The starting design is a 91-residue minibinder that lays a β-sheet and one helix against a largely helical surface of the conjugal transfer protein TraJ from Enterobacterales. All structures and binding effects described here come from prediction rather than measurement.

Target sequence: MVIIDPIRMEILHKVFPEVNDAQVEVFTLFAFGMTVREISDYRNTKPQAVYKTLKELCTQYGAPSNEALKTLYITRLALHSFLDLRIELLPEL

Starting binder sequence: DNTAKITILEMGDNHVENRVEVTDDDGDVYTFTLKVTIEREDGRLIVEIVFRKDADSDDFKFSDEKIERFVKFFNDNDIVVIIEIIDDDDD

The two are predicted to dock like this:
């Protein structure tokens, strides 16, 4: 079960200031192991919309594949959490 | 608040390794590598996170409270998290 309440959404936007609400939700759900179909059902959208969002995220963060997005997500979240970082908009991870 | 410069050393479908330079509020710089690996076992994600501090960064302090929240966030979502923090010695 992946739950993104308003408090966690605010934290996620601090970690990922480059993306909007829809993008960060898809990013989180995918990083937590949901399939595209599960994400599309959760968001009440078509799978194509989810694939488009994943492509946008890959471009934004320089990921070579959708699967690489999962490690990039966890990396940035860990950095923010473990190091008390204020992450600047630097070259993609 | 600290700031960071992150350089990707290696990236694959299930792992990423980064060099991280952290600058604290006093201007001191600490360097380490961060490697994140994701595996799937029995339909469950297993995340391994390894921090390796460079030799001159042994005294950098991690936020234990935030690490616990991070782990809880993933554990509440049925994701196993393994964290290892390694001080670089001279090996």
């Amino acid at each position: 079960m992946v739950i993104i309440d308003p408090i966690r959404m605010e934290i996620l936007h601090k970690v990922f200031p480059e993306v909007n609400d829809a993008q960060v939700e898809v990013f989180t759900l995918f990083a937590f192991g949901m399939t595209v179909r599960e994400i599309s059902d959760y968001r009440n959208t078509k799978p194509q919309a989810v694939y488009k969002t994943l492509k946008e995220l890959c471009t934004q963060y320089g990921a070579p594949s959708n699967e690489a997005l999962k490690t990039l997500y966890i990396t940035r979240l860990a950095l923010h959490s473990f190091l008390d970082l204020r992450i600047e908009l630097l070259p993609e991870l | 608040d600290n700031t960071a410069k992150i350089t990707i050393l290696e990236m694959g479908d299930n792992h990423v390794e980064n060099r991280v330079e952290v600058t604290d509020d006093d201007g001191d710089v600490y360097t380490f590598t961060l490697k994140v690996t994701i595996e799937r076992e029995d339909g469950r994600l297993i995340v391994e996170i390894v921090f390796r501090k460079d030799a001159d960064s042994d005294d950098f302090k991690f936020s234990d409270e935030k690490i616990e929240r991070f782990v809880k966030f993933f554990n509440d979502n049925d994701i196993v998290v393994i964290i290892e923090i390694i001080d670089d010695d001279d090996d």

The binder's sheet covers the target helix running from about E67 to L83, mainly through hydrophobic side chains such as V16, V20, L34, V36 and I38. The binder's helix lies alongside, with K66 forming a salt bridge to target D84, F70 resting on target L77, A78, S81 and F82, and F73, F74 and N77 gathered around target F32. Near the binder's N terminus, N2 hydrogen-bonds to the backbone of target L83, D84 and R86. Every mutation is in the binder, and each variant is compared with its parent, the best design up to that point.

In the F74→L variant, the predicted interaction with the target is strengthened. The phenylalanine, on the binder's helix, touches target F32, I74 and L77, whereas the leucine reaches only target F32. Binder I38 and V47 also lose touch with target I74. These losses do not explain the gain, though a smaller, more flexible side chain may fit the space more easily. This variant becomes the parent.

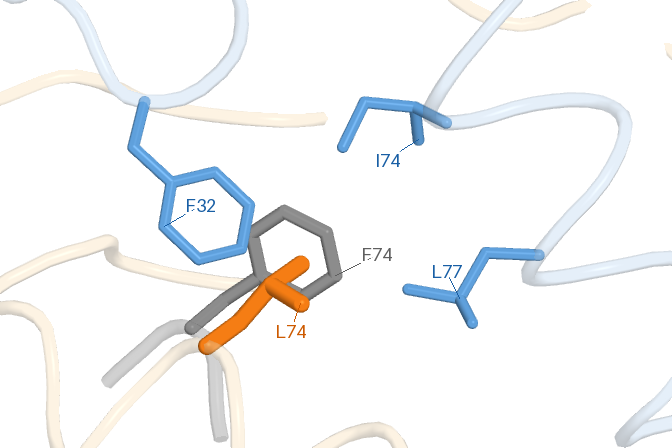
F74→L, with the old side chain in gray, the new one in orange and target F32, I74 and L77 in blue. Each close-up shows one of several predicted models, with close polar atoms joined by dashes; the text counts only contacts that most of the models share.

The predicted effect of H15→Y is, in a word, neutral. Histidine at this position on the second strand only grazes target T71, and tyrosine does the same. Binder I38 regains its contact with target I74, but the larger ring finds no new partner of its own. The parent is retained.

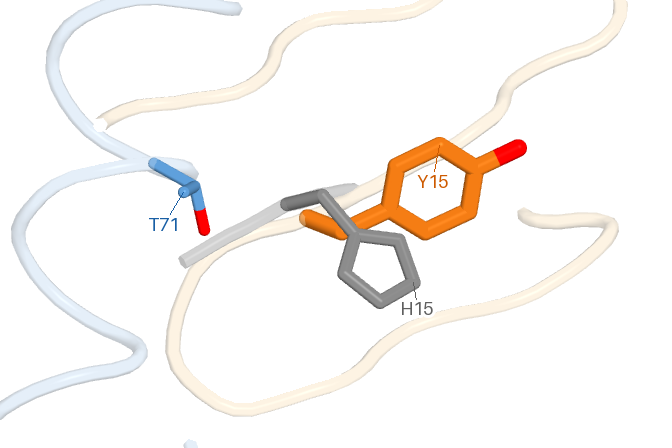
H15→Y beside target T71.

The form of the binder carrying D59→P and N77→Y is predicted to grip the target more tightly. Loop position 59 has no lasting target contact as either residue. On the helix, tyrosine keeps the asparagine's hydrogen bond to the backbone of target I3 and its contact with target F32, trades packing against target V2 for I3, and adds a hydrogen bond to target R8. This makes the tyrosine a plausible source of the gain, but proline could also help by stiffening its loop, and the effects are not separated. Both mutations are carried forward.

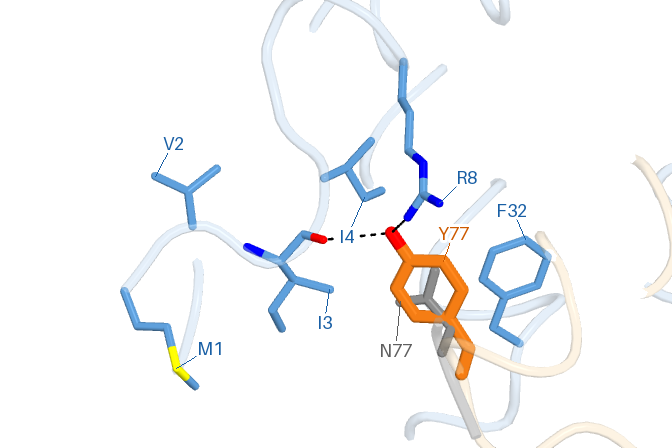
N77→Y among target V2, I3, I4, R8 and F32.

The modelled complex between the target and the F73→A variant is far weaker than that of the parent. The phenylalanine reaches from the helix to target R8, F32 and L77, while alanine is too short to hold any of them. The salt bridge from binder D76 to target R8 also disappears, as does the contact between binder L74 and target I74. The ring thus appears both to fill a hydrophobic site and to support its neighbours. The mutation is dropped.

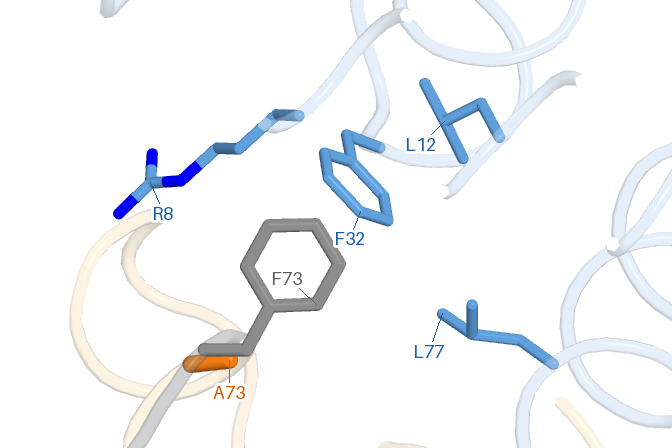
F73→A with target R8, L12, F32 and L77.

For D13→N, K66→V and F73→Y together, computed affinity for the target worsens sharply. Asparagine at loop position 13 keeps the hydrogen bond to target S65 but leaves target E67. Valine at helix position 66 exchanges the salt bridge with target D84 for a contact with target F82, and tyrosine at 73 retains target F32 while losing R8 and L77. With separate parts of the interface disturbed at once, this variant alone cannot apportion the loss. None of the mutations is kept.

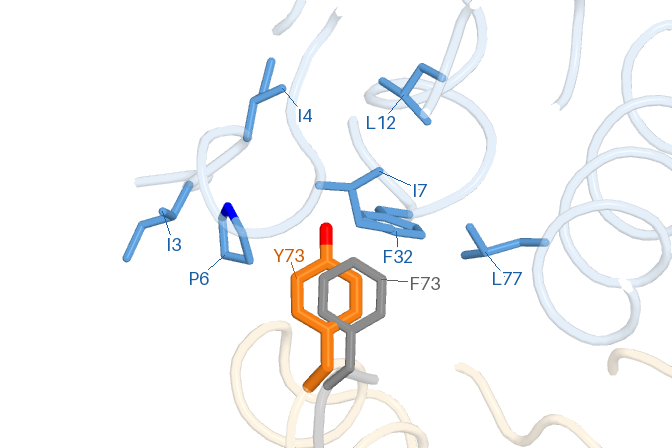
F73→Y with nearby target residues, including I3, I4, L12, F32 and L77.

With F73→Y alone, the predicted interaction is weakened. Here tyrosine meets target R8, F32 and L77 just as phenylalanine does, so the contacts offer no direct explanation. One possibility is that the added hydroxyl is costly to bury in a mostly nonpolar site. The loss is smaller than in the preceding variant, suggesting that D13→N, K66→V or both add to the damage there. The parent keeps F73.

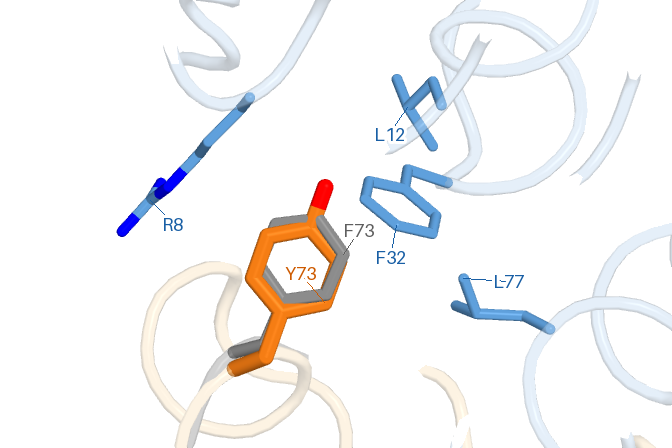
F73→Y facing target R8, L12, F32 and L77.

The prediction for V47→A with F73→I is, in short, much worse. Valine on the fourth strand only brushes target I74, and alanine makes no stable contact. Isoleucine at 73 gives up target R8, F32 and L77, and binder R40 loses a hydrogen bond to the backbone of target G33. A short, branched side chain seems unable to stand in for the ring despite being hydrophobic, although V47→A may share in the loss. The variant is set aside.

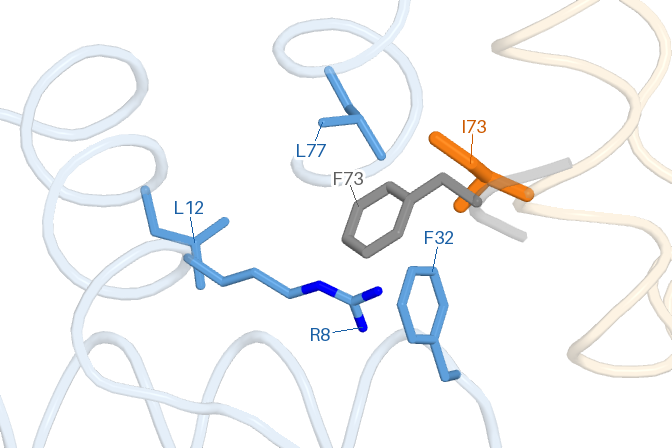
F73→I near target R8, L12, F32 and L77.

With D1→S, L45→M and F60→Y, the binder is expected to hold the target more tightly. The N-terminal residue still lies against target R86, and the ring at loop position 60 still meets target L83. On the fourth strand, methionine touches target A31 and F32, where leucine touches F32 and G33. Its flexible chain may follow this surface better, but the contacts change little and no single mutation can be credited. All three pass into the new parent.

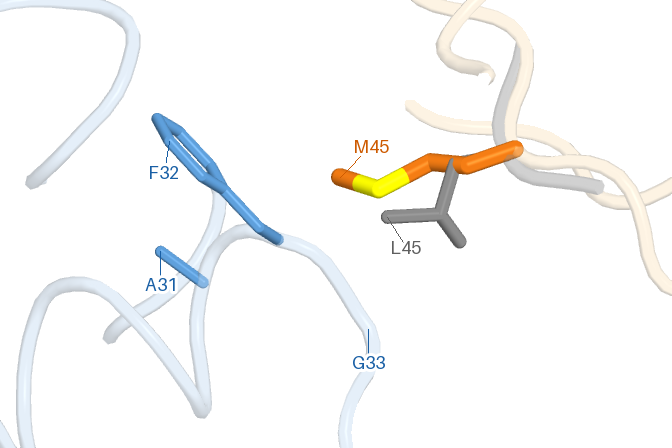
L45→M alongside target A31, F32 and G33.

The complex formed by the L74→W variant is predicted to be less tight than the parent's. Leucine in this parent contacts target F32 and I74, and tryptophan extends to target Y73 and L77 as well. Around it, however, binder M45 loses target F32, binder F73 loses target L77, and binder D76 loses its salt bridge to target R8. The bulky ring probably crowds its neighbours, which would agree with the earlier preference for leucine over phenylalanine. L74 stays.

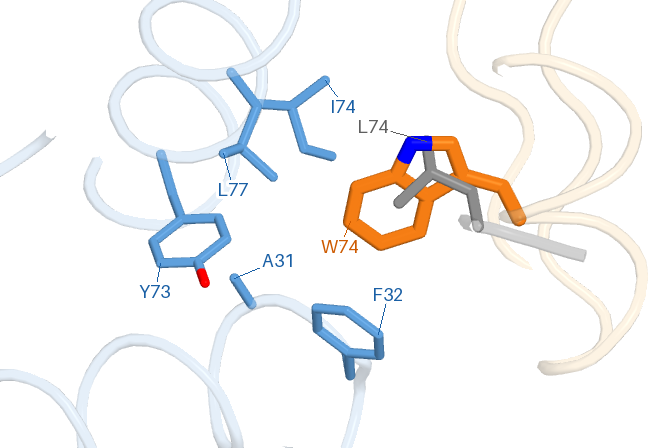
L74→W among target A31, F32, Y73, I74 and L77.

With K5→I and K66→L, predicted affinity falls. Position 5, on the first strand, has no persistent target contact before or after. Leucine at 66 cannot form the lysine's salt bridge to target D84 and only skims target S81 and F82. Loss of the charge pair is the likelier cause, although an effect of K5→I on the binder's own sheet is not excluded. Neither mutation is retained.

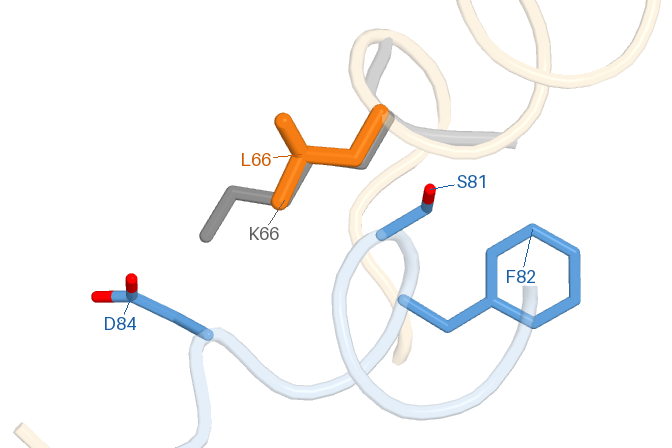
K66→L near target S81, F82 and D84.

In the H15→I variant, the modelled interaction is preserved at about the parent's level. Like histidine and tyrosine, isoleucine makes only glancing contact with target T71. Binder D13 and V36 pick up contacts nearby without evident benefit, and position 15 appears to be a tolerant site at the rim of the interface. The parent is unchanged.

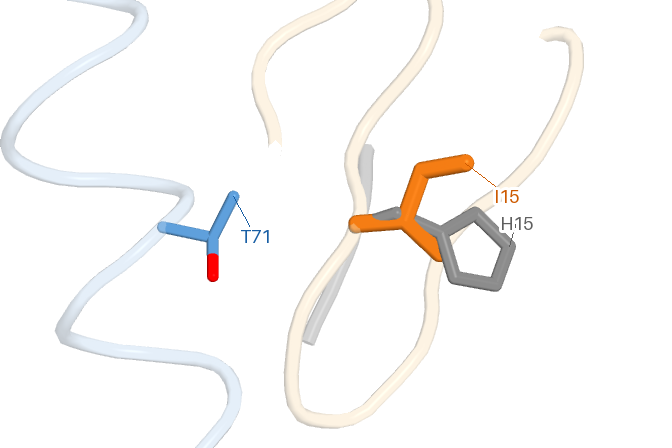
H15→I next to target T71.

Taken together, H15→Y, M45→R and Y77→L are predicted to be far worse. Position 15 remains marginal. Arginine at 45 keeps contact with target F32 and hydrogen-bonds to the backbone of target A31, but brings its positive charge close to target K70. Leucine at 77 retains target F32 while giving up target I4 and the hydrogen bond to target R8. Since H15→Y is neutral on an earlier parent, charge repulsion and the missing tyrosine are the more plausible causes. The variant is discarded.

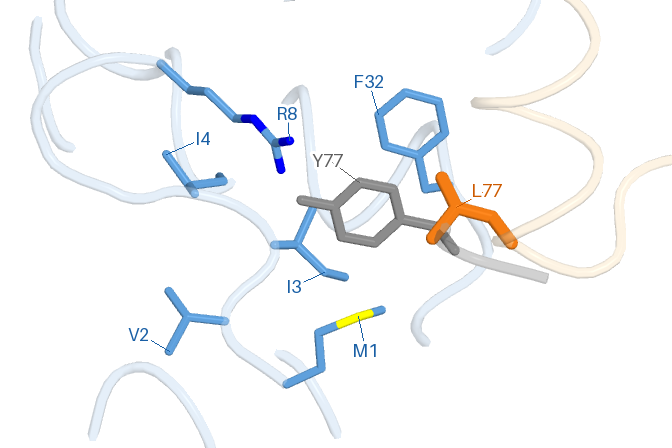
Y77→L with target V2, I3, I4, R8 and F32.

The M45→Y form of the binder is expected to grip the target about as tightly as the parent. Tyrosine keeps the contacts with target A31 and F32, reaches target G33 and donates a hydrogen bond to the backbone of target A31. Meanwhile binder L74 loses target I74, which may offset these additions. The position evidently has room for an uncharged ring, but M45 remains in the parent.

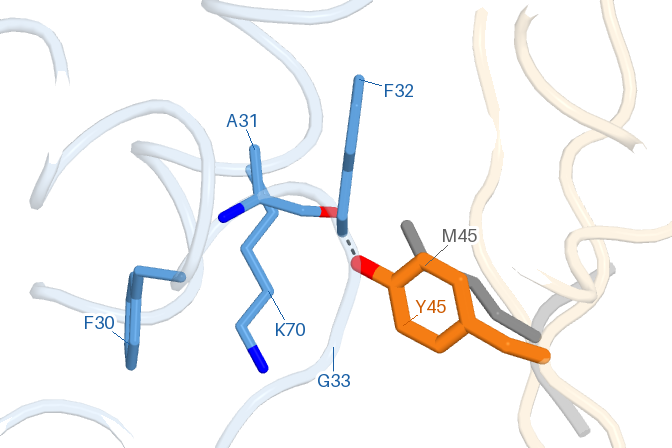
M45→Y beside target F30, A31, F32, G33 and K70.

The Y77→W variant forms a weaker predicted complex than the parent. Tryptophan keeps target I4 and F32 and spreads onto target V2 and L29, but the hydrogen bond to target R8 is gone, along with the contact between binder L74 and target I74. The broader nonpolar surface apparently does not make up for the polar interaction that tyrosine provides. The mutation is not adopted.

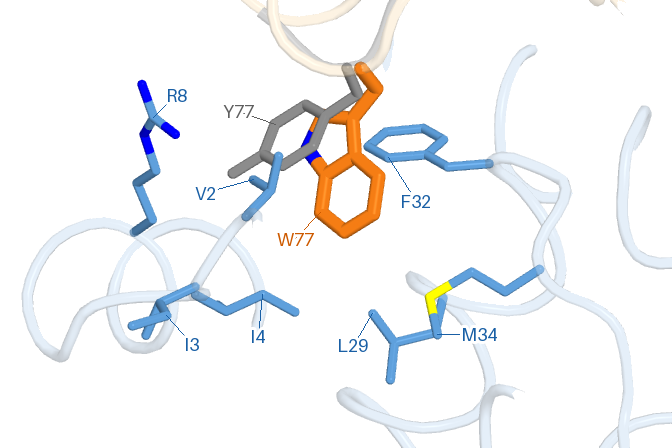
Y77→W among target V2, I4, R8, L29 and F32.

For F73→H, computed affinity drops steeply. Phenylalanine in this parent nestles among target R8, L12, F32 and L77, of which histidine keeps only F32. The salt bridge between binder D76 and target R8 is lost too. Histidine is aromatic but smaller and more polar, so the site seems to require the size and nonpolar character of phenylalanine as well as its flat shape. F73 is retained.

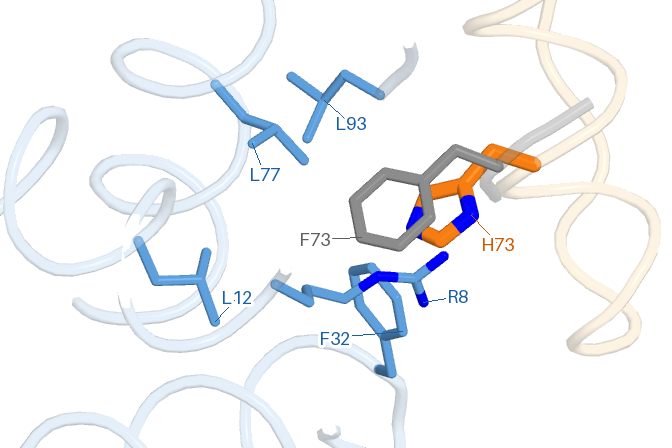
F73→H with target R8, L12, F32 and L77.

In the variant combining S1→R, I6→V and L74→I, the predicted interaction is greatly weakened. The N-terminal arginine stays against target R86 and adds a salt bridge to target D84, while valine on the first strand still touches target L79. Isoleucine at binder position 74 keeps target F32 but loses target I74. Its β-branched shape may suit the helix less well than leucine does, though the contacts do not clearly account for so large a loss and no mutation is isolated. The parent stands.

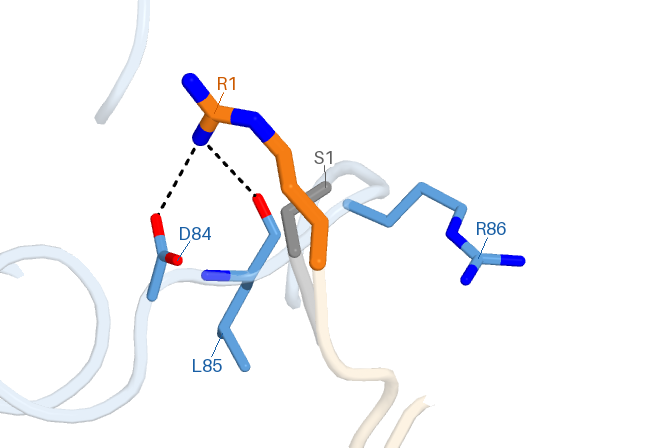
S1→R near target D84, L85 and R86.

In a word, the prediction for Y77→H is worse. Histidine touches target V2 and F32 but lacks the tyrosine's contact with target I4 and its hydrogen bond to target R8. Binder D76 also loses its salt bridge to that arginine. As with leucine and tryptophan here, contact with target F32 survives while the hydrogen bond does not, which points to a role for the tyrosine hydroxyl. Y77 stays.

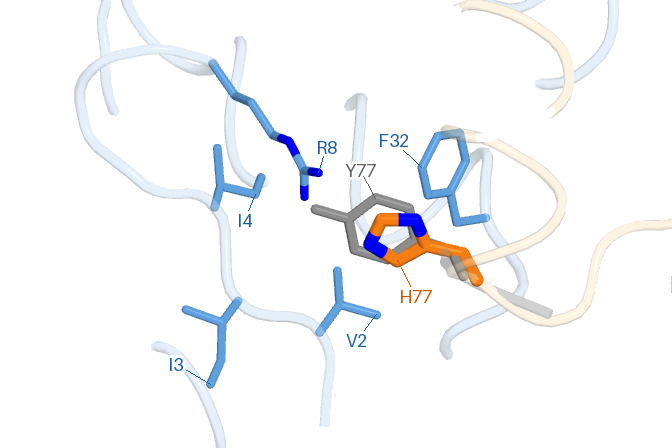
Y77→H beside target V2, I3, I4, R8 and F32.

The binder carrying L34→V, Y60→R and F73→Y is predicted to hold the target less tightly. Valine on the third strand preserves the contact with target L79, but arginine at 60 loses the ring's contact with target L83. Tyrosine at 73 keeps target R8, F32 and L77 without reaching L12, and binder D76 no longer pairs with target R8. F73→Y is unfavorable by itself on an earlier parent and may explain much of this result, leaving the share of the others uncertain. None is carried forward.

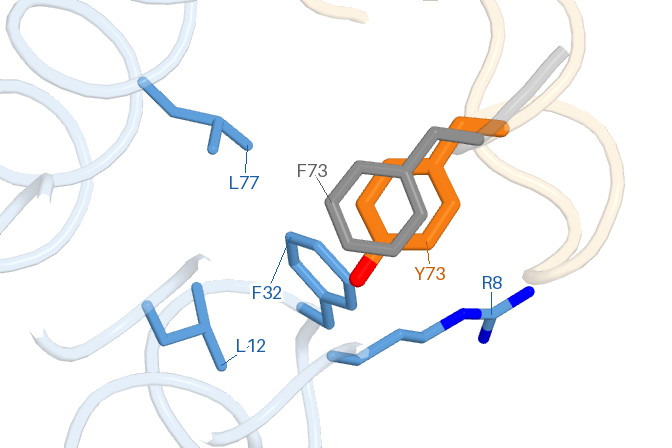
F73→Y among target R8, L12, F32 and L77.

The best design overall carries D1→S, L45→M, D59→P, F60→Y, F74→L and N77→Y. It is predicted to bind far better than the starting design, and its interface is modelled with confidence.

Final binder sequence: SNTAKITILEMGDNHVENRVEVTDDDGDVYTFTLKVTIEREDGRMIVEIVFRKDADSDPYKFSDEKIERFVKFLNDYDIVVIIEIIDDDDD

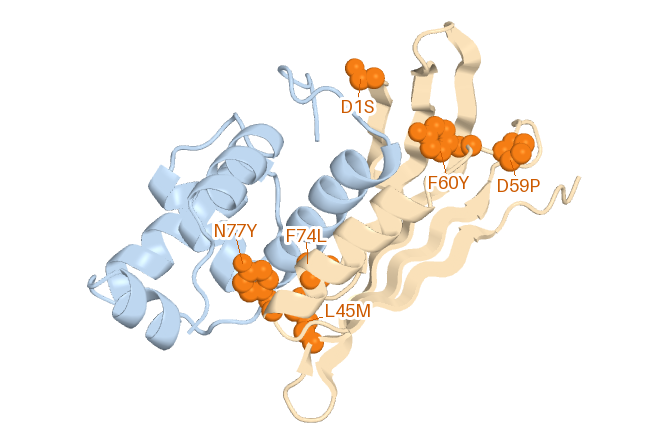
The final complex, with the target in pale blue, the binder in pale orange and side chains that differ from the start as orange spheres.

Against TraJ, the predictions favor a binder whose helix closely fits the patch around target F32 and R8. The clearest preference is for phenylalanine at binder position 73, set among target R8, L12, F32 and L77. Position 74 does best with leucine, a hydrophobic side chain of moderate size. Position 77 does best with tyrosine, which can cover target F32 while hydrogen-bonding to target R8, next to the salt bridge from binder D76. Methionine and tyrosine serve about equally at position 45, and peripheral position 15 accepts histidine, tyrosine or isoleucine.

Elsewhere, the favored design covers target T71 to L83 with hydrophobic side chains from the sheet and with binder F70, and holds the target's backbone near D84 through binder N2, although most of these contacts are not tested by mutation. Lysine at 66 opposite target D84 and an aromatic ring at 60 against target L83 also appear worth keeping, on the evidence of combined mutations only. The predictions disfavor small or polar replacements at 73, bulky rings at 74, and substitutions at 77 that give up the hydrogen bond to target R8. Less certainly, they also argue against β-branched residues at 73 or 74 and a positive charge at 45 near target K70.